Minibinder design against glutathione S-transferase kappa 1

The target was glutathione S-transferase kappa 1.

Target sequence: MGLAPRTVELFYDVLSPYSWLGFEILCRYRHLWNIRLQLRPTLIAGIMKDSGNKPPAMVPRKGQYMSKDIALLRQHFQVPIYVPKDFFGDILKKGSVNAMRFLTAVSMEQPEMLEEVSRQLWMRGWSRDEDIADSQSILAVSV

Starting binder sequence: DDEDELASFPLLDFATFVAKHEKNFGITLVVTDNDDDGEDKRHVFGPDSDLSVEDVIKLLVRLLQ

Folding the sequences together gives this model.
């Protein structure tokens, strides 16, 4: 009877900066913590729908609060995460449906690429402040 | 460098991060606890959790330690 890994499923949307932080920490420590990590791309609306009627965290009332929180978490966890310049006006309006459809297809057809493609989408949107909604931008990540 | 400091300190930091953000930021984490005699026990951490911050931390550390 050996040490079987714990199965950990992470349900995530690349629209969420906090999903990225959890993703990187789990990827970074999965072998040390003896985890079999299963990545589940899921629209954030679906994640919040399961919560019932709780207020969505992805619509913060103060952009400065989220910016300060992300800056502290960036330093603490050493993830190159930055709040995009126009997150609440542009990124939330465009949403992540195309990106998450793409990641779902990757999870089904090339699951070995899911981790890196997810990381590249987060790097694009949450580190380099680049588009993640347009199909051409999303396909460029898969190169 | 991947010894005691990496194993214990980052796990508490991660559990604290989950406990503070699971309800508000679209993170859902499911930890499956297998035992030799059969049934998987699934622990869901996310917007539907009724656990306190302290209880989330204690449970996650126990499950992943």
């Amino acid at each position: 009877m050996g040490l079987a890994p714990r199965t950990v499923e992470l349900f995530y949307d690349v629209l969420s900066p906090y999903s990225w932080l959890g993703f990187e920490i789990l990827c970074r420590y999965r072998h040390l913590w003896n985890i079999r990590l299963q990545l589940r791309p899921t629209l954030i609306a679906g994640i919040m729908k399961d919560s019932g009627n709780k207020p969505p965290a992805m619509v913060p009332r103060k952009g400065q609060y989220m910016s300060k929180d992300i800056a502290l978490l960036r330093q603490h966890f050493q993830v190159p995460i930055y709040v995009p310049k126009d997150f609440f006006g542009d990124i939330l309006k465009k949403g992540s449906v195309n990106a998450m459809r793409f990641l779902t297809a990757v999870s089904m057809e090339q699951p070995e690429m899911l981790e890196e493609v997810s990381r590249q989408l987060w790097m694009r949107g949450w580190s380099r402040d680049e588009d993640i909604a347009d199909s051409q931008s999303i396909l460029a990540v898969s190169v | 460098d991947d010894e005691d400091e990496l194993a214990s300190f980052p796990l508490l930091d991660f559990a604290t991060f989950v406990a503070k953000h699971e309800k508000n930021f679209g993170i859902t984490l499911v930890v499956t606890d297998n035992d030799d005699d059969g049934e998987d026990k699934r622990h869901v951490f996310g917007p539907d959790s009724d656990l306190s911050v302290e209880d989330v931390i204690k449970l996650l550390v126990r499950l992943l330690q």

All structures and binding effects here were computed, not measured, with each outcome reflecting how a predicted interface scored.

Round 1. The binder replacements L6K, L29K, V30I and T32S sent computed binding far down from the starting design, which remained the current lead. Binder L29 had rested against target L10. K29 instead took over binder T28's backbone pairing with target F11, while binder V31 replaced position 30 opposite target E9. The strand had slipped by one residue, possibly to keep the lysine's charge out of a nonpolar site.

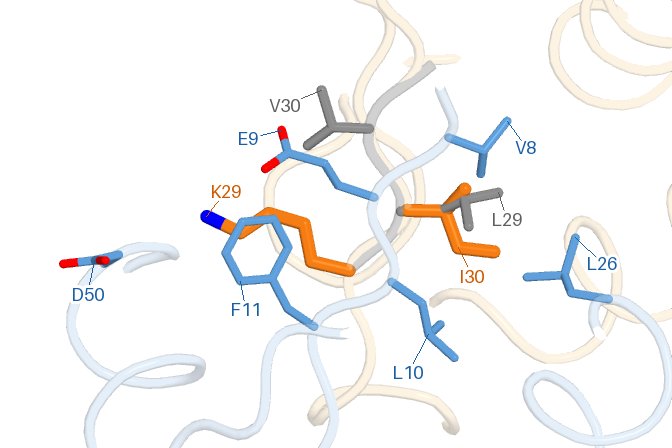
L29K and V30I near target V8, E9, L10 and F11, with old side chains gray, new ones orange and target residues blue. Each close-up shows one of several predicted models, with close polar atoms joined by dashes; the text goes by what most predictions agree on, which may be fewer bonds.

Round 2. With L11W, H21V, D48K and L64V, the design was far inferior by the score. Binder V21 still met target Y18 but could not make histidine's hydrogen bond to target D69. Binder K48 lost a hydrogen bond to target S51, and the shorter V64 only grazed target I35. Any of these losses could have contributed.

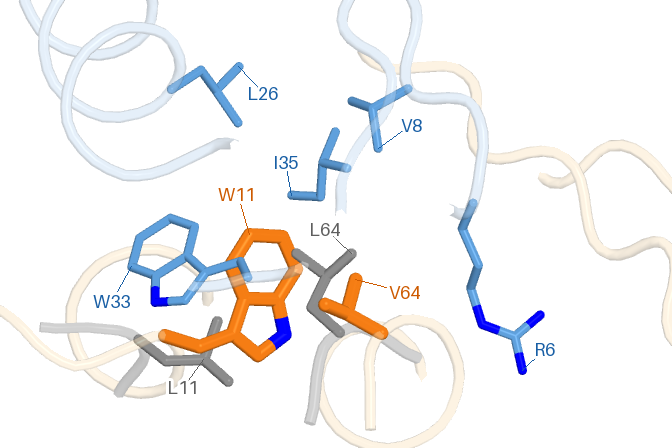
L64V and L11W beside target R6, W33 and I35.

Round 3. Computed binding stayed about level after L11F, F25S, P47K and L64I, and the lead was kept. Binder F11 lay against target W33 as leucine had. Binder S25 preserved both the contact with target Y18 and the backbone hydrogen bond to target S16, suggesting that this loop could manage without the phenyl ring.

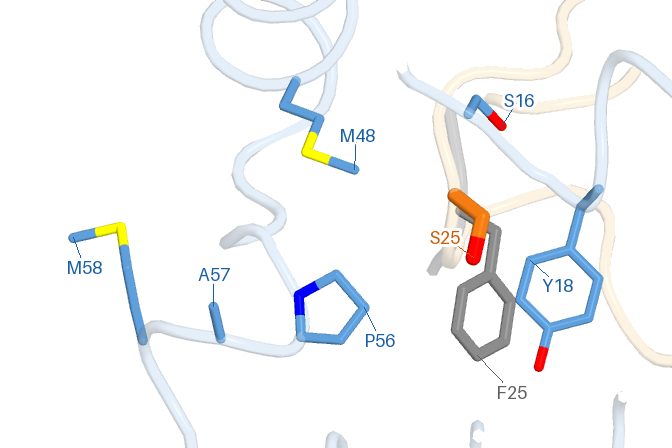
F25S near target S16, Y18 and P56.

Round 4. L11Q, T32D, D48N and L64K brought computed binding down. The pose shifted, binder position 11 left target W33, and position 64 left target I35. Binder F14 also lost target I25 and L26. Exchanging two leucines for polar residues probably loosened the hold on this hydrophobic surface, though binder N48 lost target S51 as well.

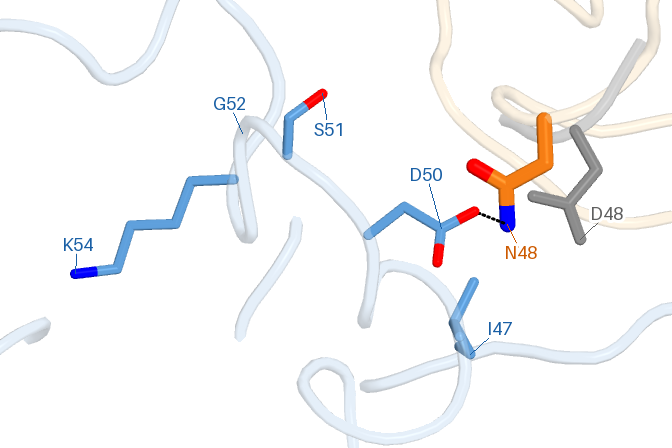
D48N near target D50, S51 and G52.

Round 5. The variant carrying P10Q, F17K, L29F and D48N scored as far inferior. F17, on the binder's first helix, had nestled among target Y18, L21, L73 and F77, whereas lysine reached only the last two. A charged chain likely filled this hydrophobic pocket poorly, although its effect was not isolated.

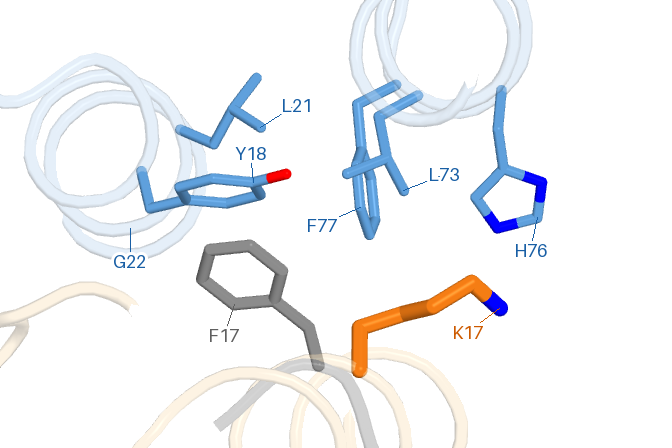
F17K among target Y18, L21, L73 and F77.

Round 6. Computed binding went down with I27V, P47T and L63F. The smaller binder V27 touched target Y12 and S19 in place of Y18, and binder T47 kept target S51 but lost I47. Binder F63 retained the backbone hydrogen bond to target R6, so altered loop packing seemed the likelier cause.

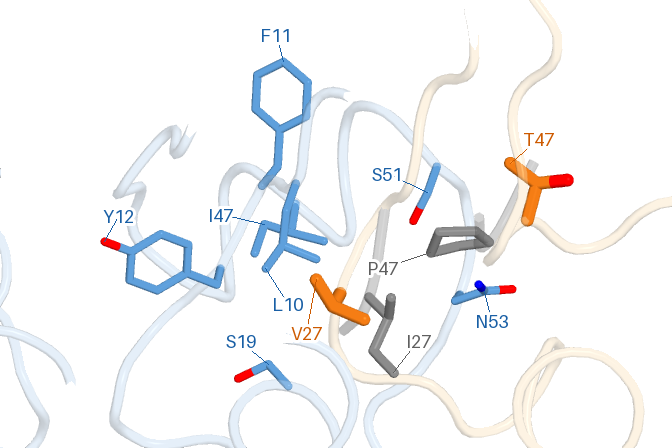
I27V and P47T with target Y12, S19, I47 and S51.

Round 7. L29A, D36R and L63Y produced a large drop in computed binding. Binder A29 gave up leucine's packing against target L10, probably leaving a gap beside the paired strands. Binder R36 gained contacts with target L3 and A4 but placed its positive charge near target R6, which may have added repulsion.

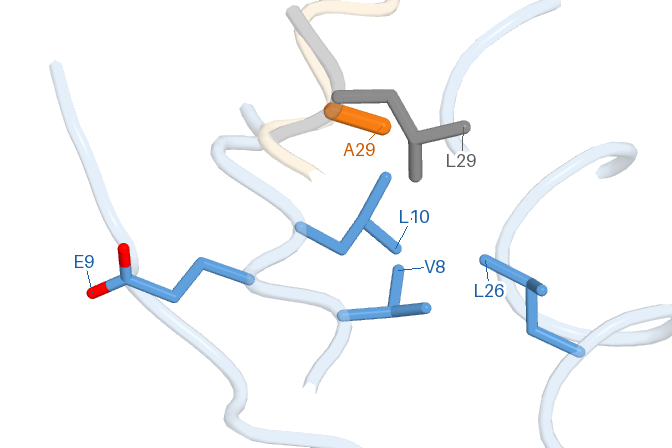
L29A opposite target V8, E9 and L10.

Round 8. By the score, the combination of L11I, L29K, V31A and D48N was far inferior. No reliable pose emerged, so new contacts could not be assigned. The original binder residues had touched target W33, L10, V8 and S51, respectively, and a charge at position 29 was again a plausible liability.

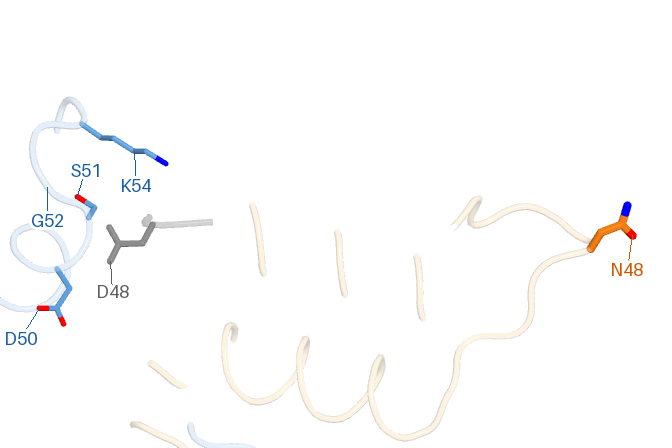
D48N, overlaid on the earlier design's pose, near target D50 and S51.

Round 9. H21A, V30N and D48Y drove computed binding sharply down. This variant's placement was too uncertain to explain the result. In the lead, binder H21 had hydrogen-bonded to target D69 and binder V30 had leaned on target F11. Alanine cannot make that bond, and asparagine generally suits a strand less well than valine.

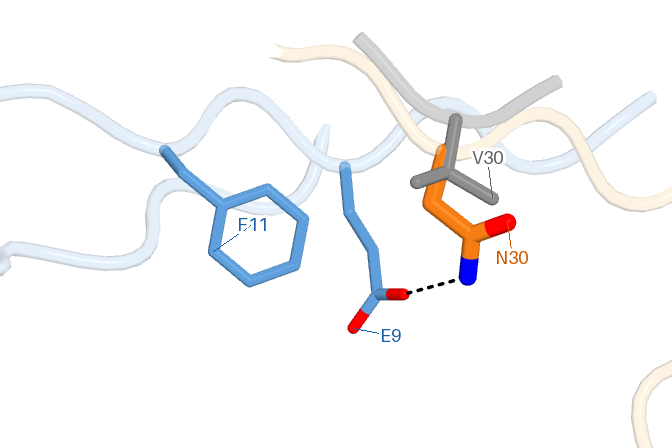
V30N beside target E9 and F11.

Round 10. After D13L, F14L, D48Q and L64P, the design was much inferior by the score. Binder L13 lacked aspartate's hydrogen bond to target H76, and binder L14 no longer reached target W33. Binder P64 lost target I35, and its neighbour L63 lost a backbone hydrogen bond to target R6, perhaps because proline disturbed the end of the second helix.

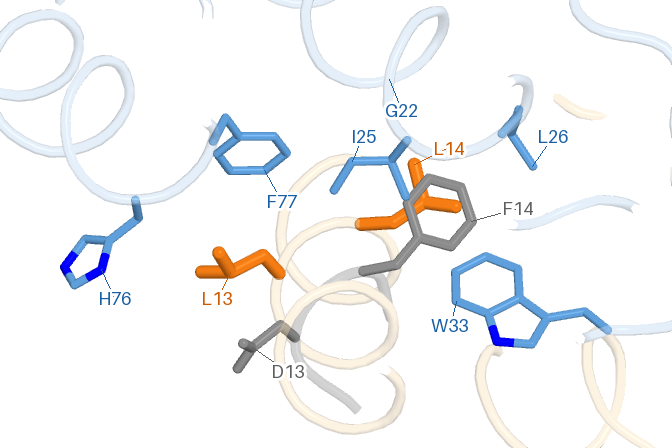
F14L and D13L near target I25, L26, W33, H76 and F77.

Round 11. N24S, T28V and V31I left computed binding essentially unchanged and were not adopted. Binder V28 kept the backbone pairing with target F11 and added contact with target I47, while binder I31 touched target R6 as well as V8. The extra packing brought no evident benefit.

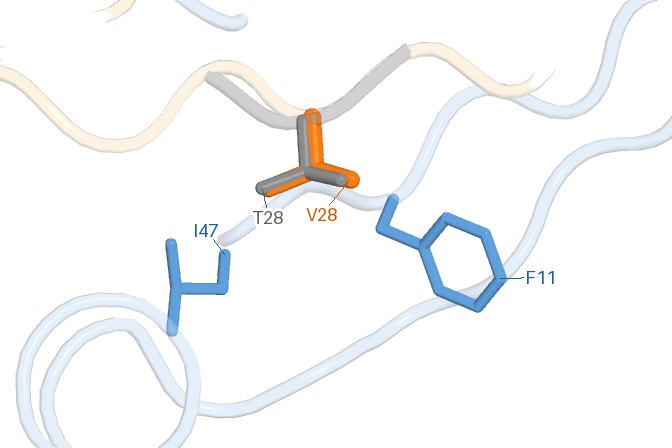
T28V next to target F11 and I47.

Round 12. T28K, T32I and N34Q made the design superior by the score, and it became the current lead. Binder I32 kept its backbone pairing with target T7 and now packed against it too. Binder K28 engaged target F11 much as threonine had, and binder Q34 made no lasting contact. Isoleucine's larger, strand-favoring side chain may have helped, but the three replacements were not separated.

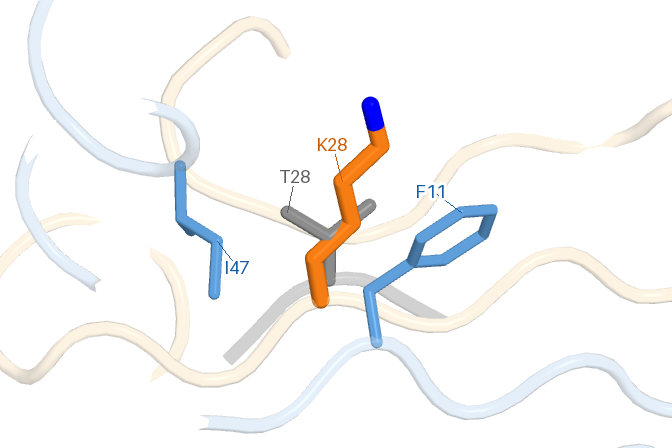
T28K alongside target F11 and I47.

Round 13. Computed binding went up with E3I, P10T, D13E and I27L, and all four were carried into the lead. Binder T10 kept proline's contact with target Y29 while adding packing and a hydrogen bond to target W33. Binder E13 maintained the hydrogen bond to target H76, and binder L27 settled against target Y18. Binder L6 and F17 gained target L32 and I25, respectively, suggesting a better-seated first helix.

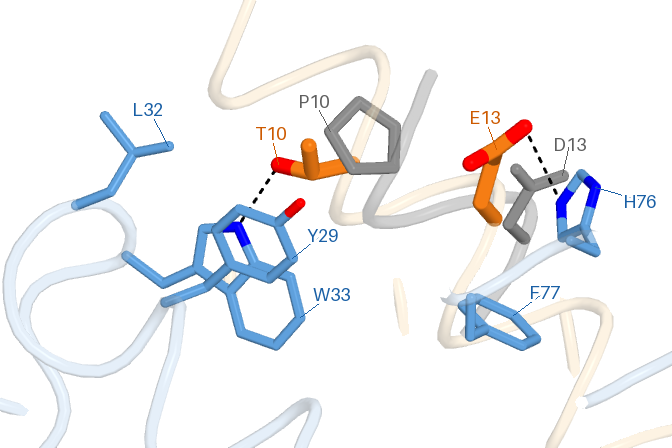
P10T and D13E with target Y29, W33 and H76.

Round 14. Against the new lead, H21I, K28I and L29R were far inferior by the score. Binder I21 lost the hydrogen bond to target D69. Binder R29 left target V8 and L10, bonded to the backbone of target G46 and I47, and took over the pairing with target F11. As in round 1, a positive charge here appeared to push the strand out of register.

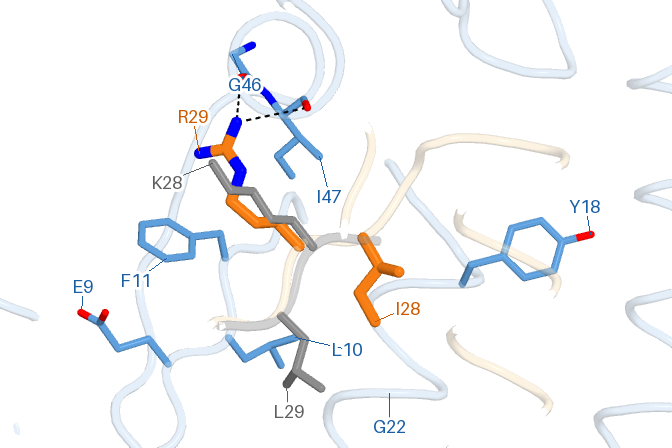
K28I and L29R near target L10, F11, G46 and I47.

Round 15. I3E, K28V and I32E lowered computed binding. Binder V28 reproduced lysine's contacts, but binder E32 put a negative charge near target E9, where isoleucine had packed. Repulsion may have outweighed a new backbone hydrogen bond to target R6. The bond between binder T10 and target W33 also disappeared.

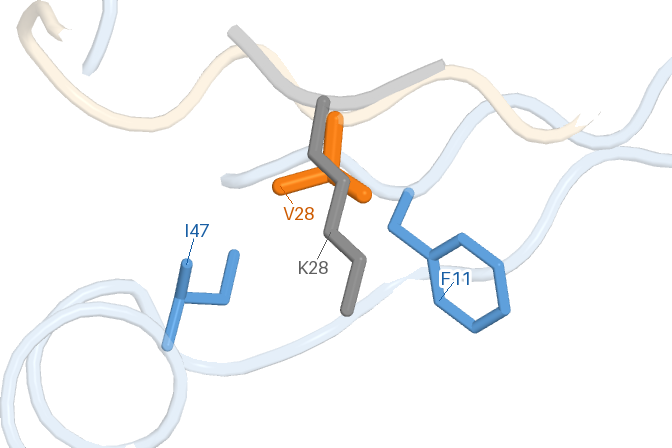
K28V beside target F11 and I47.

Round 16. The design with H21W, L27V, I32Y and D33E was inferior by the score. Binder Y32 gained a hydrogen bond to target E9, but W21 lost the one to target D69 and V27 left target Y18. Binder E33 failed to keep aspartate's salt bridge with target R6, hinting that geometry mattered as well as charge.

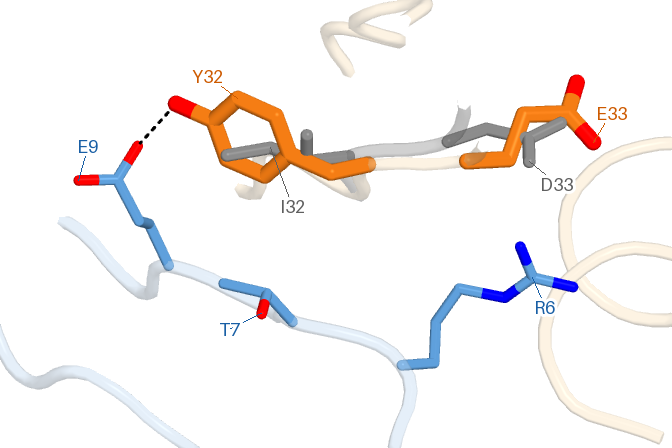
I32Y and D33E opposite target R6, T7 and E9.

Round 17. L29V, V31I and S49N scored on a par with the current lead, which was retained. Binder V29 only brushed target V8 and L10, binder I31 stayed against target R6, and position 49 remained out of steady contact. Valine's nonpolar, strand-friendly character may have made the lighter packing tolerable.

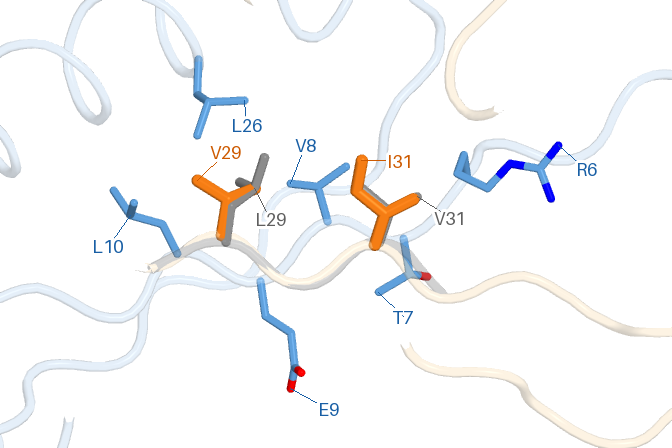
L29V and V31I along target R6, V8 and L10.

Round 18. Computed binding hardly moved with L29V, P47E and V53D, so the lead stood. Binder V29 again made only light contact, and D53 made no steady contact. Binder E47 gave up proline's packing against target I47 and M48, suggesting that it had contributed little.

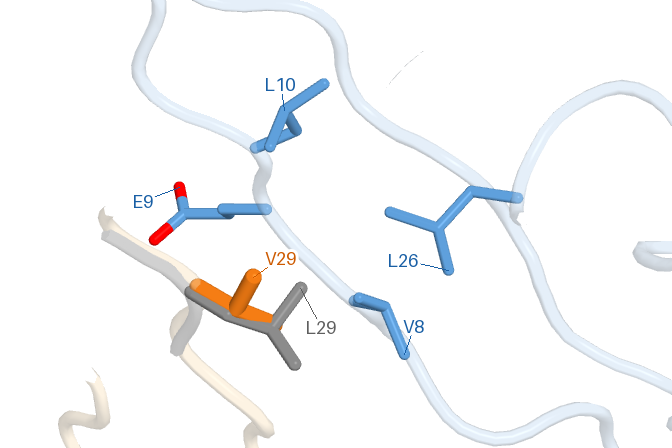
L29V near target V8, E9 and L10.

The best design came from round 13 and was far superior to the start by the score, with a confidently predicted interface. It carried E3I, P10T, D13E, I27L, T28K, T32I and N34Q.

Final binder sequence: DDIDELASFTLLEFATFVAKHEKNFGLKLVVIDQDDDGEDKRHVFGPDSDLSVEDVIKLLVRLLQ

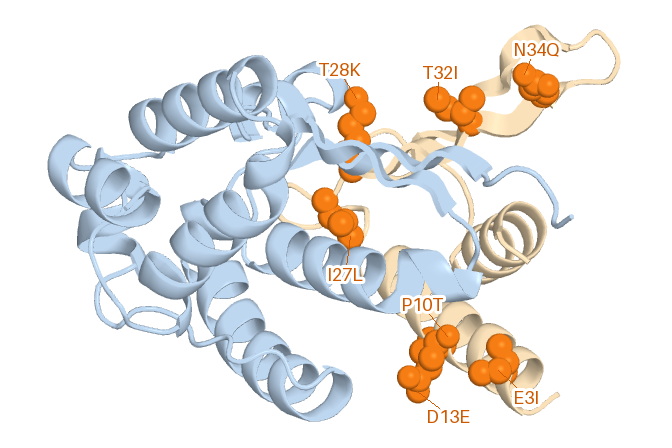
The final complex, with the target pale blue, the binder pale orange and side chains that differ from the start as orange spheres.

The predictions favored a binder that laid a helix across the target's hydrophobic surface and paired a strand with target T7, E9 and F11. On the helix, they favored aromatic F14 against target I25, L26 and W33, and F17 among target Y18, L21, L73 and F77, with leucine or phenylalanine at binder position 11. Binder T10, E13 and H21 supplied hydrogen bonds to target W33, H76 and D69, respectively. On the binder strand, the preferred residues were leucine or valine at 29, isoleucine at 32 and aspartate at 33, facing target R6. Leucine suited binder position 27, and leucine or isoleucine suited 64, while loop positions 25 and 47 tolerated polar residues.

The predictions disfavored binders that put a positive charge or alanine at 29, an acid at 32 or valine at 27, or that replaced F14, F17 or H21. Every variant that replaced binder D48 also scored lower, though its contacts gave no consistent reason. Because replacements always came in groups, these preferences for single positions remained inferences.